An antibody Fv against a dinitrogenase iron-molybdenum cofactor biosynthesis domain

The starting design is an antibody Fv that sits across a helix, a strand and a nearby loop of its target, a dinitrogenase iron-molybdenum cofactor biosynthesis domain-containing protein from Methanobacteriaceae.

Target: MKIAVASSDQINTDHFGRARGFAIYQWNGDEVEFIEYMENNINPEEKHQWQEGLNILGDCEVIIASQAGMKAKYGIKKANLKLVEDEGTIEEVLERFIKHEKFMSKL

Starting design: VH: DVQLQESGPGLVKPSQSLSLTCTVTGYSITDSERSNWIRQFPGNKLEWMGYIYNGRIKVYNPSLKSRISITRDTSKNQFFLQLNSVTTEDTATYYCAITDDDYDYWGQGTLVTVSA VL: DIVLTQSPTIMSVSPGEKVTLTCSASSSVSGSNLYWYQQKPGSSPKVWIYSTSNLASGVPARFSGSGSGTSYSLTISSMEAEDAASYFCLQRTPFGFTFGGGTKLELK

The predicted pose of the binder on its target:
């Protein structure tokens, strides 16, 4: 399972539609390993560029962002991706995601 | 009083694996900090090798990604480096370090020589 | 990947002189990610300046850091003998650390 974390400053989560890029992690059910930071190829003259972010996340299953707009949330759901809205450092939000997923796997 | 101490073989043959241990006292490695391995080559160039965060988030230098593993044992308050398929270019002083925003804890370093 | 360039590799400075060490990045670096380490012979590196301009605990007030984007510097207002060391700039992110090549600062 691949997890994408929206981030512009490469420290904190950011808004999905405005993020300069995504930190990509591989999840194995227990641990995550950093894969790459993918820059979001946004055209500065265009609006509503959340679709471009979604296109580059083709094999990801989970997106973590500080927030997402309503149209982006629908687009994420239609692509069969899970959105987790969380705010903090990339490491803090990943830690919370891991704890939650491990807890849910025991139910 | 926080102390880190590297231990392991000082001499490794080419194509073998390098294994090092960092023993930590005065600080719990279960806290929310990065446990790193960093090496310094002859000529003083520094290279960050990777870290483990809370035992579950692993980040590796892309140049080492195919042959590095960092793990920990919280019951012994230790974390470990394994570097596979070493060459003479892996000869360096190896440091373990726990890094925070404004302060680091470093070991004193251990020289590992890769030679036939 | 980002490359951090520090020149010159060695700098010799008389006591009392102002010192400016430079760090050039191949692409823009967030100031919160830009660090300076000091290393003396026989010792491990230490955090000297964090997030561009903040002095680590115990660092003398004669040190300062500045910069943005692709250009950063460490300044010593008046060189003292104890300041002779190697200084490394680095980028620290959740994705890893990238070190500059370092500048060895020598007295005289």
């Amino acid at each position: 399972m691949k997890i994408a974390v929206a981030s512009s400053d490469q420290i904190n989560t950011d808004h999905f539609g405005r993020a300069r890029g995504f930190a990509i992690y591989q999840w194995n059910g227990d641990e995550v390993e950093f894969i790459e930071y993918m820059e979001n190829n946004i055209n500065p003259e265009e609006k509503h560029q959340w679709q471009e972010g979604l296109n580059i996340l083709g094999d990801c299953e989970v997106i973590i962002a500080s927030q997402a707009g309503m149209k982006a949330k629908y687009g994420i759901k239609k692509a069969n991706l899970k959105l987790v809205e969380d705010e903090g450092t990339i490491e803090e939000v990943l830690e919370r995601f891991i704890k939650h997923e491990k807890f849910m796997s025991k139910l | 009083d926080v102390q880190l101490q590297e231990s392991g073989p000082g001499l490794v043959k080419p194509s073998q694996s390098l294994s090092l241990t960092c023993t930590v006292t005065g600080y719990s490695i279960t806290d929310s900090e990065r446990s790193n391995w960093i090496r310094q080559f002859p000529g003083n160039k520094l290279e960050w090798m990777g870290y483990i965060y809370n035992g579950r988030i692993k980040v590796y230098n892309p140049s080492l990604k195919s042959r590095i593993s960092i793990t920990r044992d919280t019951s012994k308050n230790q974390f470990f480096l394994q570097l596979n398929s070493v060459t003479t270019e892996d000869t360096a002083t190896y440091y373990c370090a726990i890094t925070d925003d404004d302060y680091d804890y470093w070991g004193q370093g251990t020289l590992v020589t890769v030679s036939a | 990947d980002i490359v951090l360039t520090q020149s010159p590799t060695i700098m010799s400075v008389s006591p009392g002189e102002k010192v400016t060490l430079t760090c050039s990045a191949s692409s823009s670096v967030s100031g919160s990610n830009l660090y300076w380490y000091q290393q003396k012979p026989g010792s491990s590196p230490k955090v000297w300046i964090y997030s561009t301009s903040n002095l680590a605990s115990g660092v003398p007030a004669r040190f300062s850091g500045s910069g943005s984007g692709t250009s950063y510097s460490l300044t010593i207002s008046s060189m003292e003998a104890e300041d002779a060391a190697s200084y490394f700039c680095l980028q620290r992110t959740p994705f890893g650390f990238t070190f500059g090549g370092g500048t060895k600062l020598e007295l005289k």

All structures here are modelled, and every effect on binding is a computed judgment of the interface, not a measurement. H: and L: mark the antibody's heavy and light chains, each numbered sequentially; unprefixed residues are the target's.

CDR-H2 pairs backbone to backbone with the strand at Val32 and Phe34, and reaches the helix at Glu91, Leu94, Glu95 and Ile98. CDR-H1 adds a salt bridge to Glu91, while the light chain meets the loop at Gln10 and Ile11. Each mutant is compared with the parent sequence, the best design so far.

1. What happens with asparagine in place of H:Arg56 and tryptophan in place of H:Val59? The arginine pairs with the Val32 backbone and lies against Ile98, near the like-charged Lys102; the valine touches Phe34. The mutant is predicted to be very harmful. No reliable pose emerges, so the cause is unclear, though tryptophan may be too bulky beside the strand.

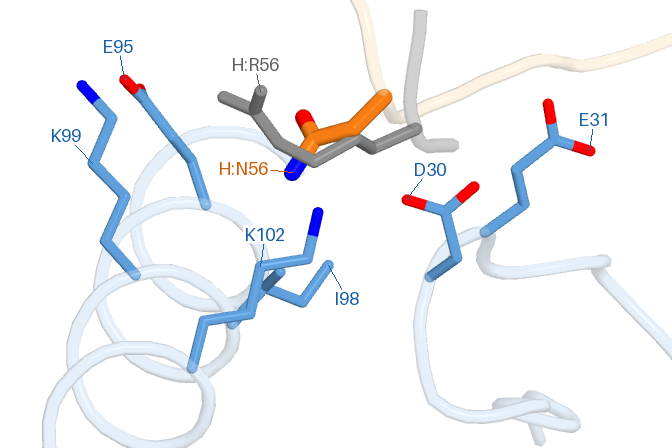
Asparagine in place of H:Arg56 near Glu31, Ile98 and Lys102, with the old side chain gray, the new one orange and target residues blue. Throughout, dashed lines are the polar contacts of just the one model drawn; only those that persist from model to model count as bonds in the text.

2. What about aspartate in place of H:Tyr53, which rests on Glu91, and threonine in place of H:Val59, the neighbor of Phe34? This pair is predicted to be severely harmful, again without a dependable pose. Aspartate might repel Glu91, and threonine makes a nonpolar contact more polar, but their effects cannot be separated.

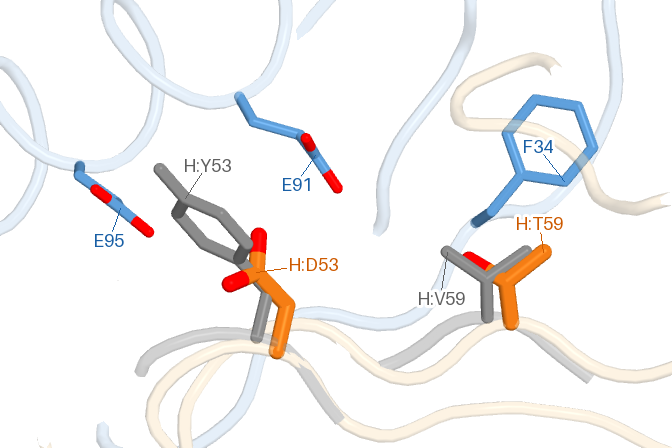
Aspartate at H:53 and threonine at H:59, with Phe34, Glu91 and Glu95.

3. How does the design take threonine in place of H:Arg56, asparagine in place of H:Lys58 and threonine in place of L:Pro94? The arginine touches Val32 and Ile98; the lysine pairs with the strand and forms a salt bridge to Glu31; the proline meets Gln10, Ile11 and Glu91. The set is predicted to be harmless, with no real gain. The Ile98 contact and salt bridge go, while L:Thr94 hydrogen-bonds to the Gln10 backbone and trades Ile11 for Ile90. Both heavy positions keep their backbone bonds, which may matter more than their side chains.

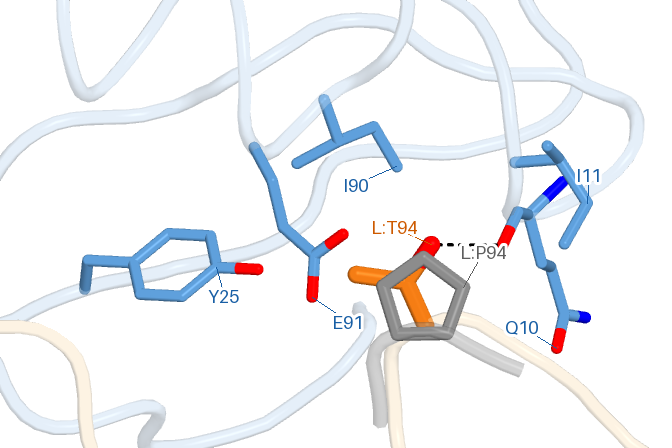
Threonine in place of L:Pro94, among Gln10, Ile11, Ile90 and Glu91.

4. Now consider tyrosine in place of H:Arg56, beside Val32 and Ile98, and leucine in place of H:Ile57, which nestles among Val32, Glu91 and Leu94. Which way does it go? The prediction is that it is harmful. The tyrosine adds Glu31 and the leucine adds Tyr25, so lost contacts do not explain the result. Perhaps leucine's different branching fits less well.

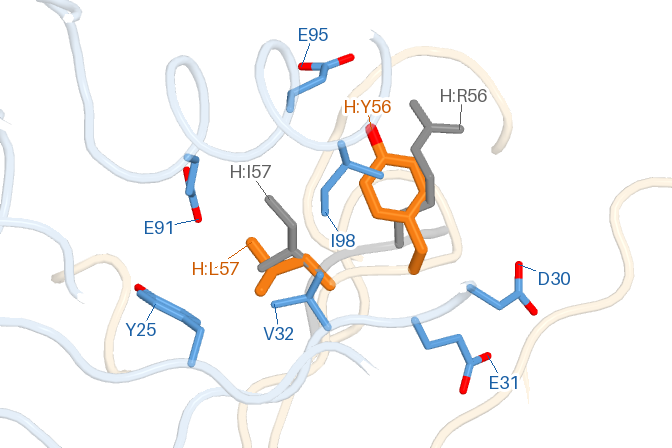
Tyrosine at H:56 and leucine at H:57, with Tyr25, Glu31, Val32, Glu91 and Ile98.

5. What follows from asparagine in place of L:Ser30, which has no steady contact, and leucine in place of L:Phe95, which touches Gln10, Ala23, Phe34, Tyr37 and Ile90? These mutations are predicted to be helpful, and both enter the parent sequence. The asparagine only grazes Asp9. The leucine keeps every partner but Ile90, and H:Lys58 gains Glu33. A smaller hydrophobic side chain may let the Fv settle more comfortably.

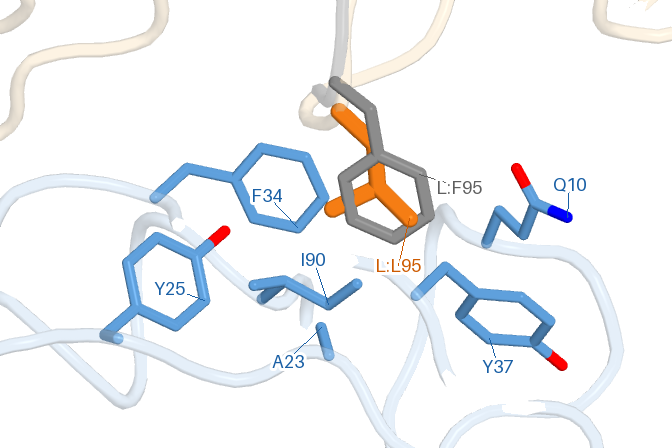
Leucine in place of L:Phe95, with Gln10, Ala23, Phe34, Tyr37 and Ile90.

6. Suppose phenylalanine returns in place of L:Leu95, against Phe34 and Tyr37, with serine in place of H:Tyr53, on Glu91. What then? The mutant is predicted to be very harmful. Phenylalanine regains Ile90, but serine hardly reaches Glu91, and H:Glu33 now lies near that like charge. Contacts from H:Arg56 to Ile98 and H:Lys58 to Glu33 also vanish. Both mutations may contribute.

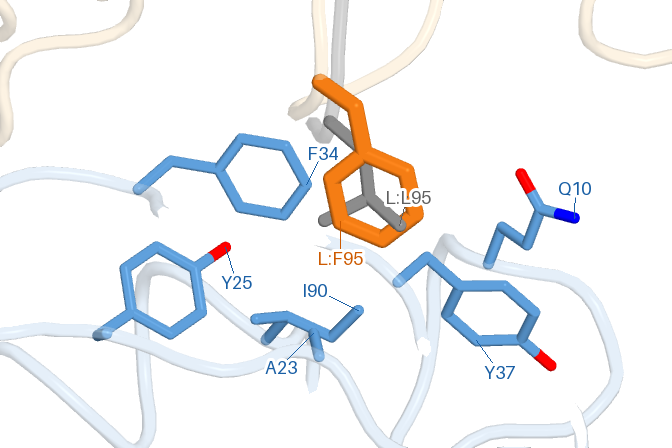
Phenylalanine in place of L:Leu95, with Ala23, Phe34, Tyr37 and Ile90.

7. What comes of histidine in place of H:Tyr51, isoleucine in place of H:Tyr53 and glycine in place of H:Tyr60? The first tyrosine hydrogen-bonds to Glu91, the second leans on it, and the third touches Glu33. Together the changes are predicted to be highly harmful. The pose becomes uncertain, plausibly because support is withdrawn from helix and strand at once.

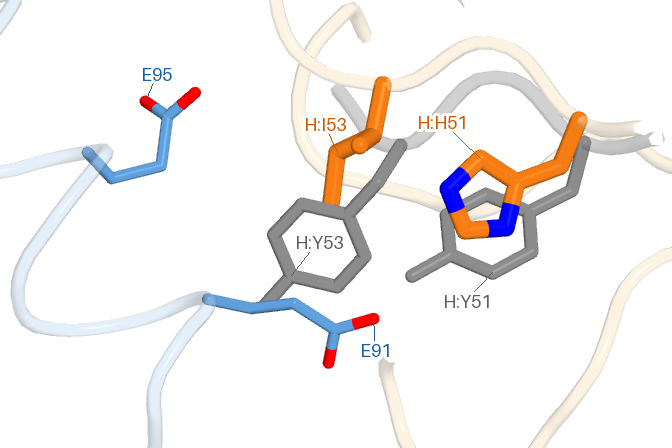
Isoleucine at H:53 and histidine at H:51 near Glu91 and Glu95, with the mutant laid onto the earlier pose.

8. And tyrosine in place of H:Arg34, the salt-bridge partner of Glu91, with serine in place of H:Gly55, which brushes Glu31? This too is predicted to be very harmful, leaving no trustworthy pose. The ring may fit poorly, or the CDR-H2 turn may need glycine's flexibility.

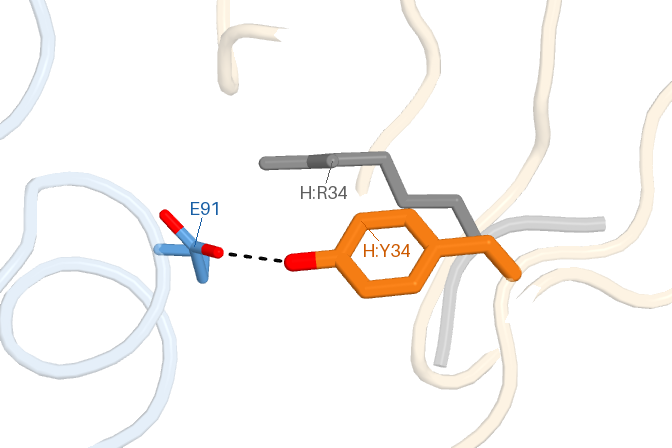
Tyrosine in place of H:Arg34, near Glu91.

9. How does serine in place of H:Tyr53, on Glu91, fare alongside lysine in place of H:Arg56, by Val32 and Ile98? The combination is predicted to be harmful. The lysine leaves Ile98 and forms a salt bridge with Asp30, still near Lys102. The serine only skims Glu95, and H:Ile57 loses Val32. The new charge pair apparently cannot repay the lost packing.

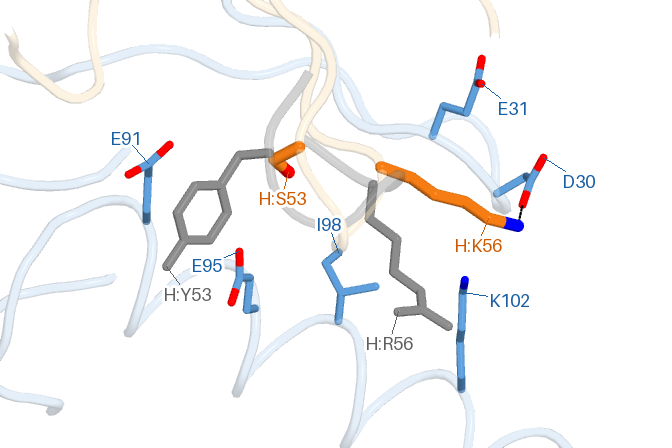
Lysine at H:56 and serine at H:53, with Asp30, Glu91, Glu95, Ile98 and Lys102.

10. What about arginine in place of H:Asn54, serine in place of L:Asn30 and tyrosine in place of L:Asn33? The first two asparagines just brush Glu95 and Asp9, respectively, and the third touches Ile11. The trio is predicted to be helpful and becomes the parent sequence. The arginine forms a salt bridge with Glu95, the tyrosine lies against Ile11, and the restored serine grazes it. A positive charge suits this acidic helix and a ring suits isoleucine, though neither is tested alone.

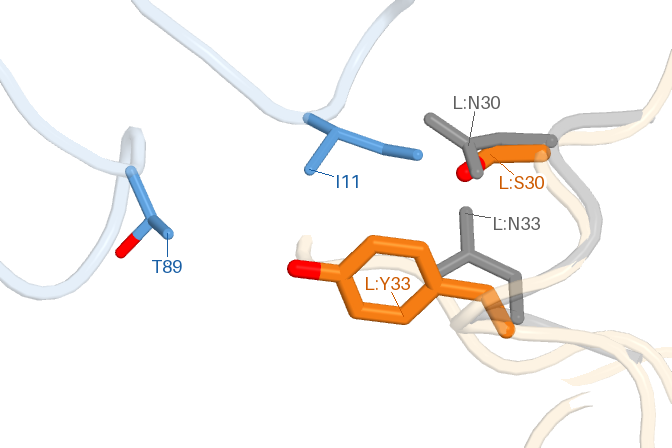
Tyrosine at L:33 and serine at L:30 near Ile11 and Thr89, with the old binder laid onto the new pose.

11. What do we expect from lysine in place of H:Glu33, which has no steady contact, and tyrosine in place of H:Arg56, now paired with Val32, salt-bridged to Glu95 and near Lys102? The mutant is predicted to be helpful, and both mutations are kept. The tyrosine retains the backbone bond and spreads over Glu95, Ile98 and Lys99, removing the like-charge pairing, while H:Tyr53 gains Glu95. The lysine has no steady partner but may complement the acidic surface. The same tyrosine was in the harmful fourth mutant, so its context appears to matter.

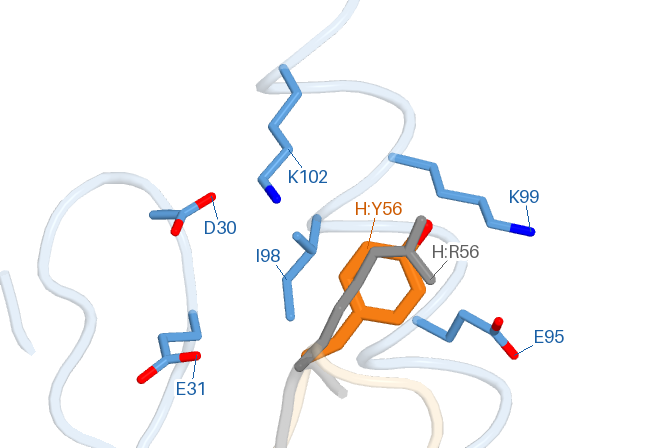
Tyrosine in place of H:Arg56, with Glu95, Ile98, Lys99 and Lys102.

12. What is the effect of lysine in place of H:Ile57 and tryptophan in place of H:Lys58? The isoleucine sits among Val32, Glu91 and Leu94; the old lysine pairs with the strand and contacts Glu31 and Glu33. The effect is predicted to be very harmful. H:Lys57 gains a salt bridge to Glu91 but loses Leu94, and the tryptophan keeps the backbone bonds without the Glu31 salt bridge. Three CDR-H2 tyrosines also shed contacts. A charge probably suits isoleucine's partly hydrophobic niche poorly.

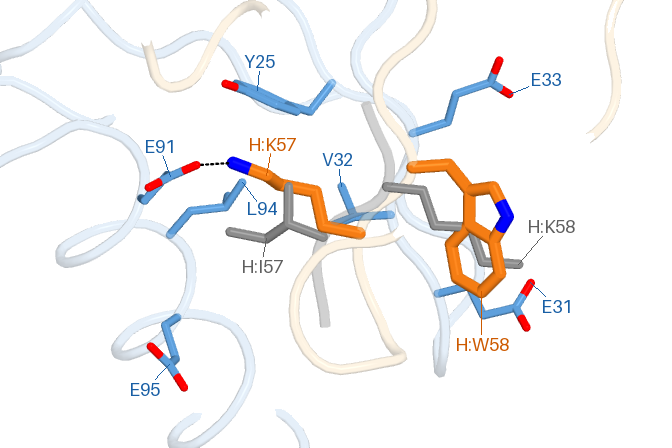
Tryptophan at H:58 and lysine at H:57, with Glu31, Val32, Glu33, Glu91 and Leu94.

13. Next come methionine in place of H:Tyr53, which covers Glu91 and hydrogen-bonds to Glu95, and lysine in place of H:Arg54, salt-bridged to Glu95. How do they do? They are predicted to be harmful. The salt bridge survives, but methionine reaches only Glu91, and H:Tyr56 and H:Ile57 lose helix contacts. The missing ring and hydroxyl are a likely cause.

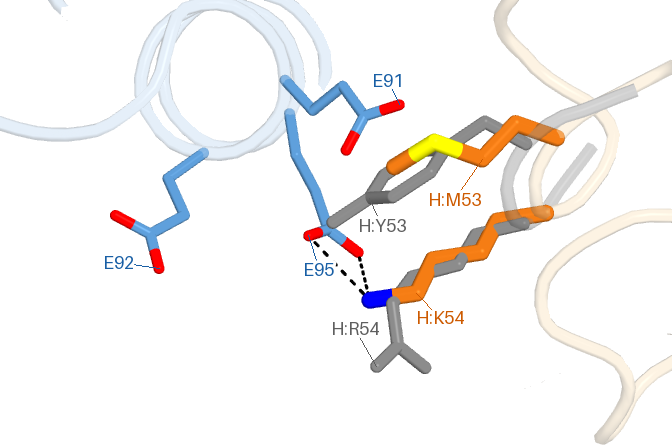
Methionine at H:53 and lysine at H:54, with Glu91, Glu92 and Glu95.

14. What of asparagine in place of H:Tyr53, on Glu91 and Glu95, and phenylalanine in place of H:Ile57, among Val32, Glu91 and Leu94? The prediction is strongly harmful. Asparagine scarcely meets Glu91, and phenylalanine keeps only Val32 and Leu94. Both thus loosen their hold on Glu91, suggesting that shape matters as well as hydrophobicity.

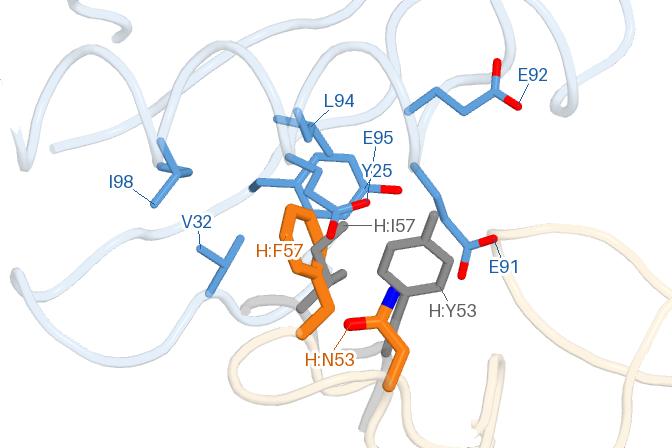
Phenylalanine at H:57 and asparagine at H:53, with Val32, Glu91, Leu94 and Glu95.

15. What happens with glutamine in place of H:Arg34 and leucine in place of H:Lys58, whose salt bridges go to Glu91 and Glu31, respectively? The mutant is predicted to be harmless, about level with the parent sequence, which stays. Glutamine only grazes Glu91, while leucine keeps the strand pairing and Glu33. Both salt bridges seem dispensable here, so lost charge alone is unlikely to explain the eighth mutant.

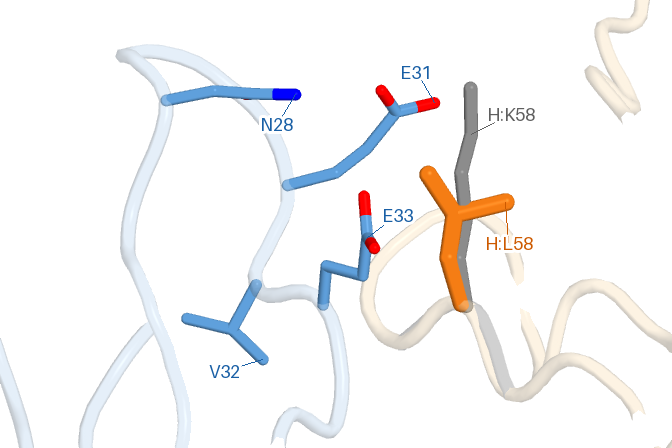
Leucine in place of H:Lys58, with Glu31, Val32 and Glu33.

16. And methionine in place of H:Lys58, by Glu31 and Glu33, with asparagine in place of L:Pro94, against Ile11, Ile90 and Glu91? This pair is predicted to be neutral and is not kept. Methionine preserves the strand pairing, and asparagine adds hydrogen bonds to Gln10, Ile90 and Glu91. Those bonds may merely replace bonds to water.

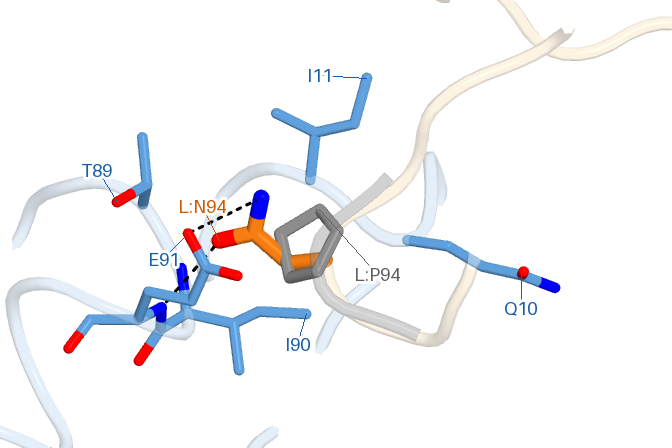
Asparagine in place of L:Pro94, with Gln10, Ile11, Ile90 and Glu91.

The best design is the eleventh mutant, which differs from the start by H:Lys33, H:Arg54, H:Tyr56, L:Tyr33 and L:Leu95. Its predicted interface is confident and far better than the original.

Final design: VH: DVQLQESGPGLVKPSQSLSLTCTVTGYSITDSKRSNWIRQFPGNKLEWMGYIYRGYIKVYNPSLKSRISITRDTSKNQFFLQLNSVTTEDTATYYCAITDDDYDYWGQGTLVTVSA VL: DIVLTQSPTIMSVSPGEKVTLTCSASSSVSGSYLYWYQQKPGSSPKVWIYSTSNLASGVPARFSGSGSGTSYSLTISSMEAEDAASYFCLQRTPLGFTFGGGTKLELK

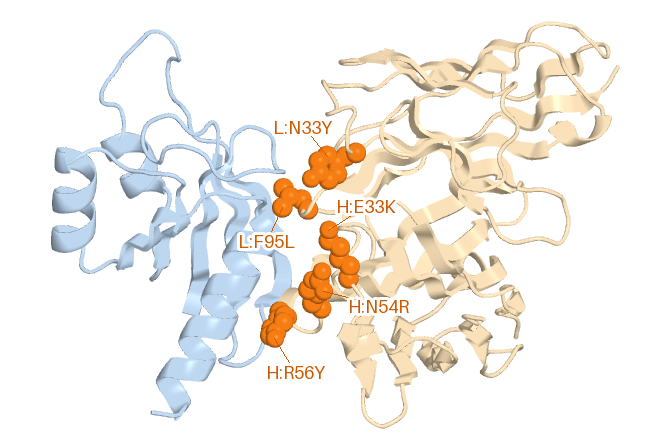
The whole final complex, with the target pale blue, the binder pale orange and side chains that differ from the start as orange spheres.

What does this target want? The predictions favor CDR-H2 backbone pairing with Val32 and Phe34, and close packing along the helix. They favor tyrosine at H:53 over Glu91 and Glu95, and isoleucine at H:57 between Val32 and Leu94: every mutant replacing either does worse, though always with other mutations present. The helpful combinations put a positive charge at H:54 facing Glu95, tyrosine at H:56 over Ile98, lysine at H:33, tyrosine at L:33 against Ile11, and leucine at L:95 against Phe34 and Tyr37.

H:58 and L:94 accept several side chains, and H:34 tolerates glutamine. On thinner evidence, H:Tyr51, H:Gly55, H:Val59 and H:Tyr60 are best left alone. The predictions argue against shrinking H:53, putting charge or bulk at H:57, and giving up snug packing for an extra salt bridge.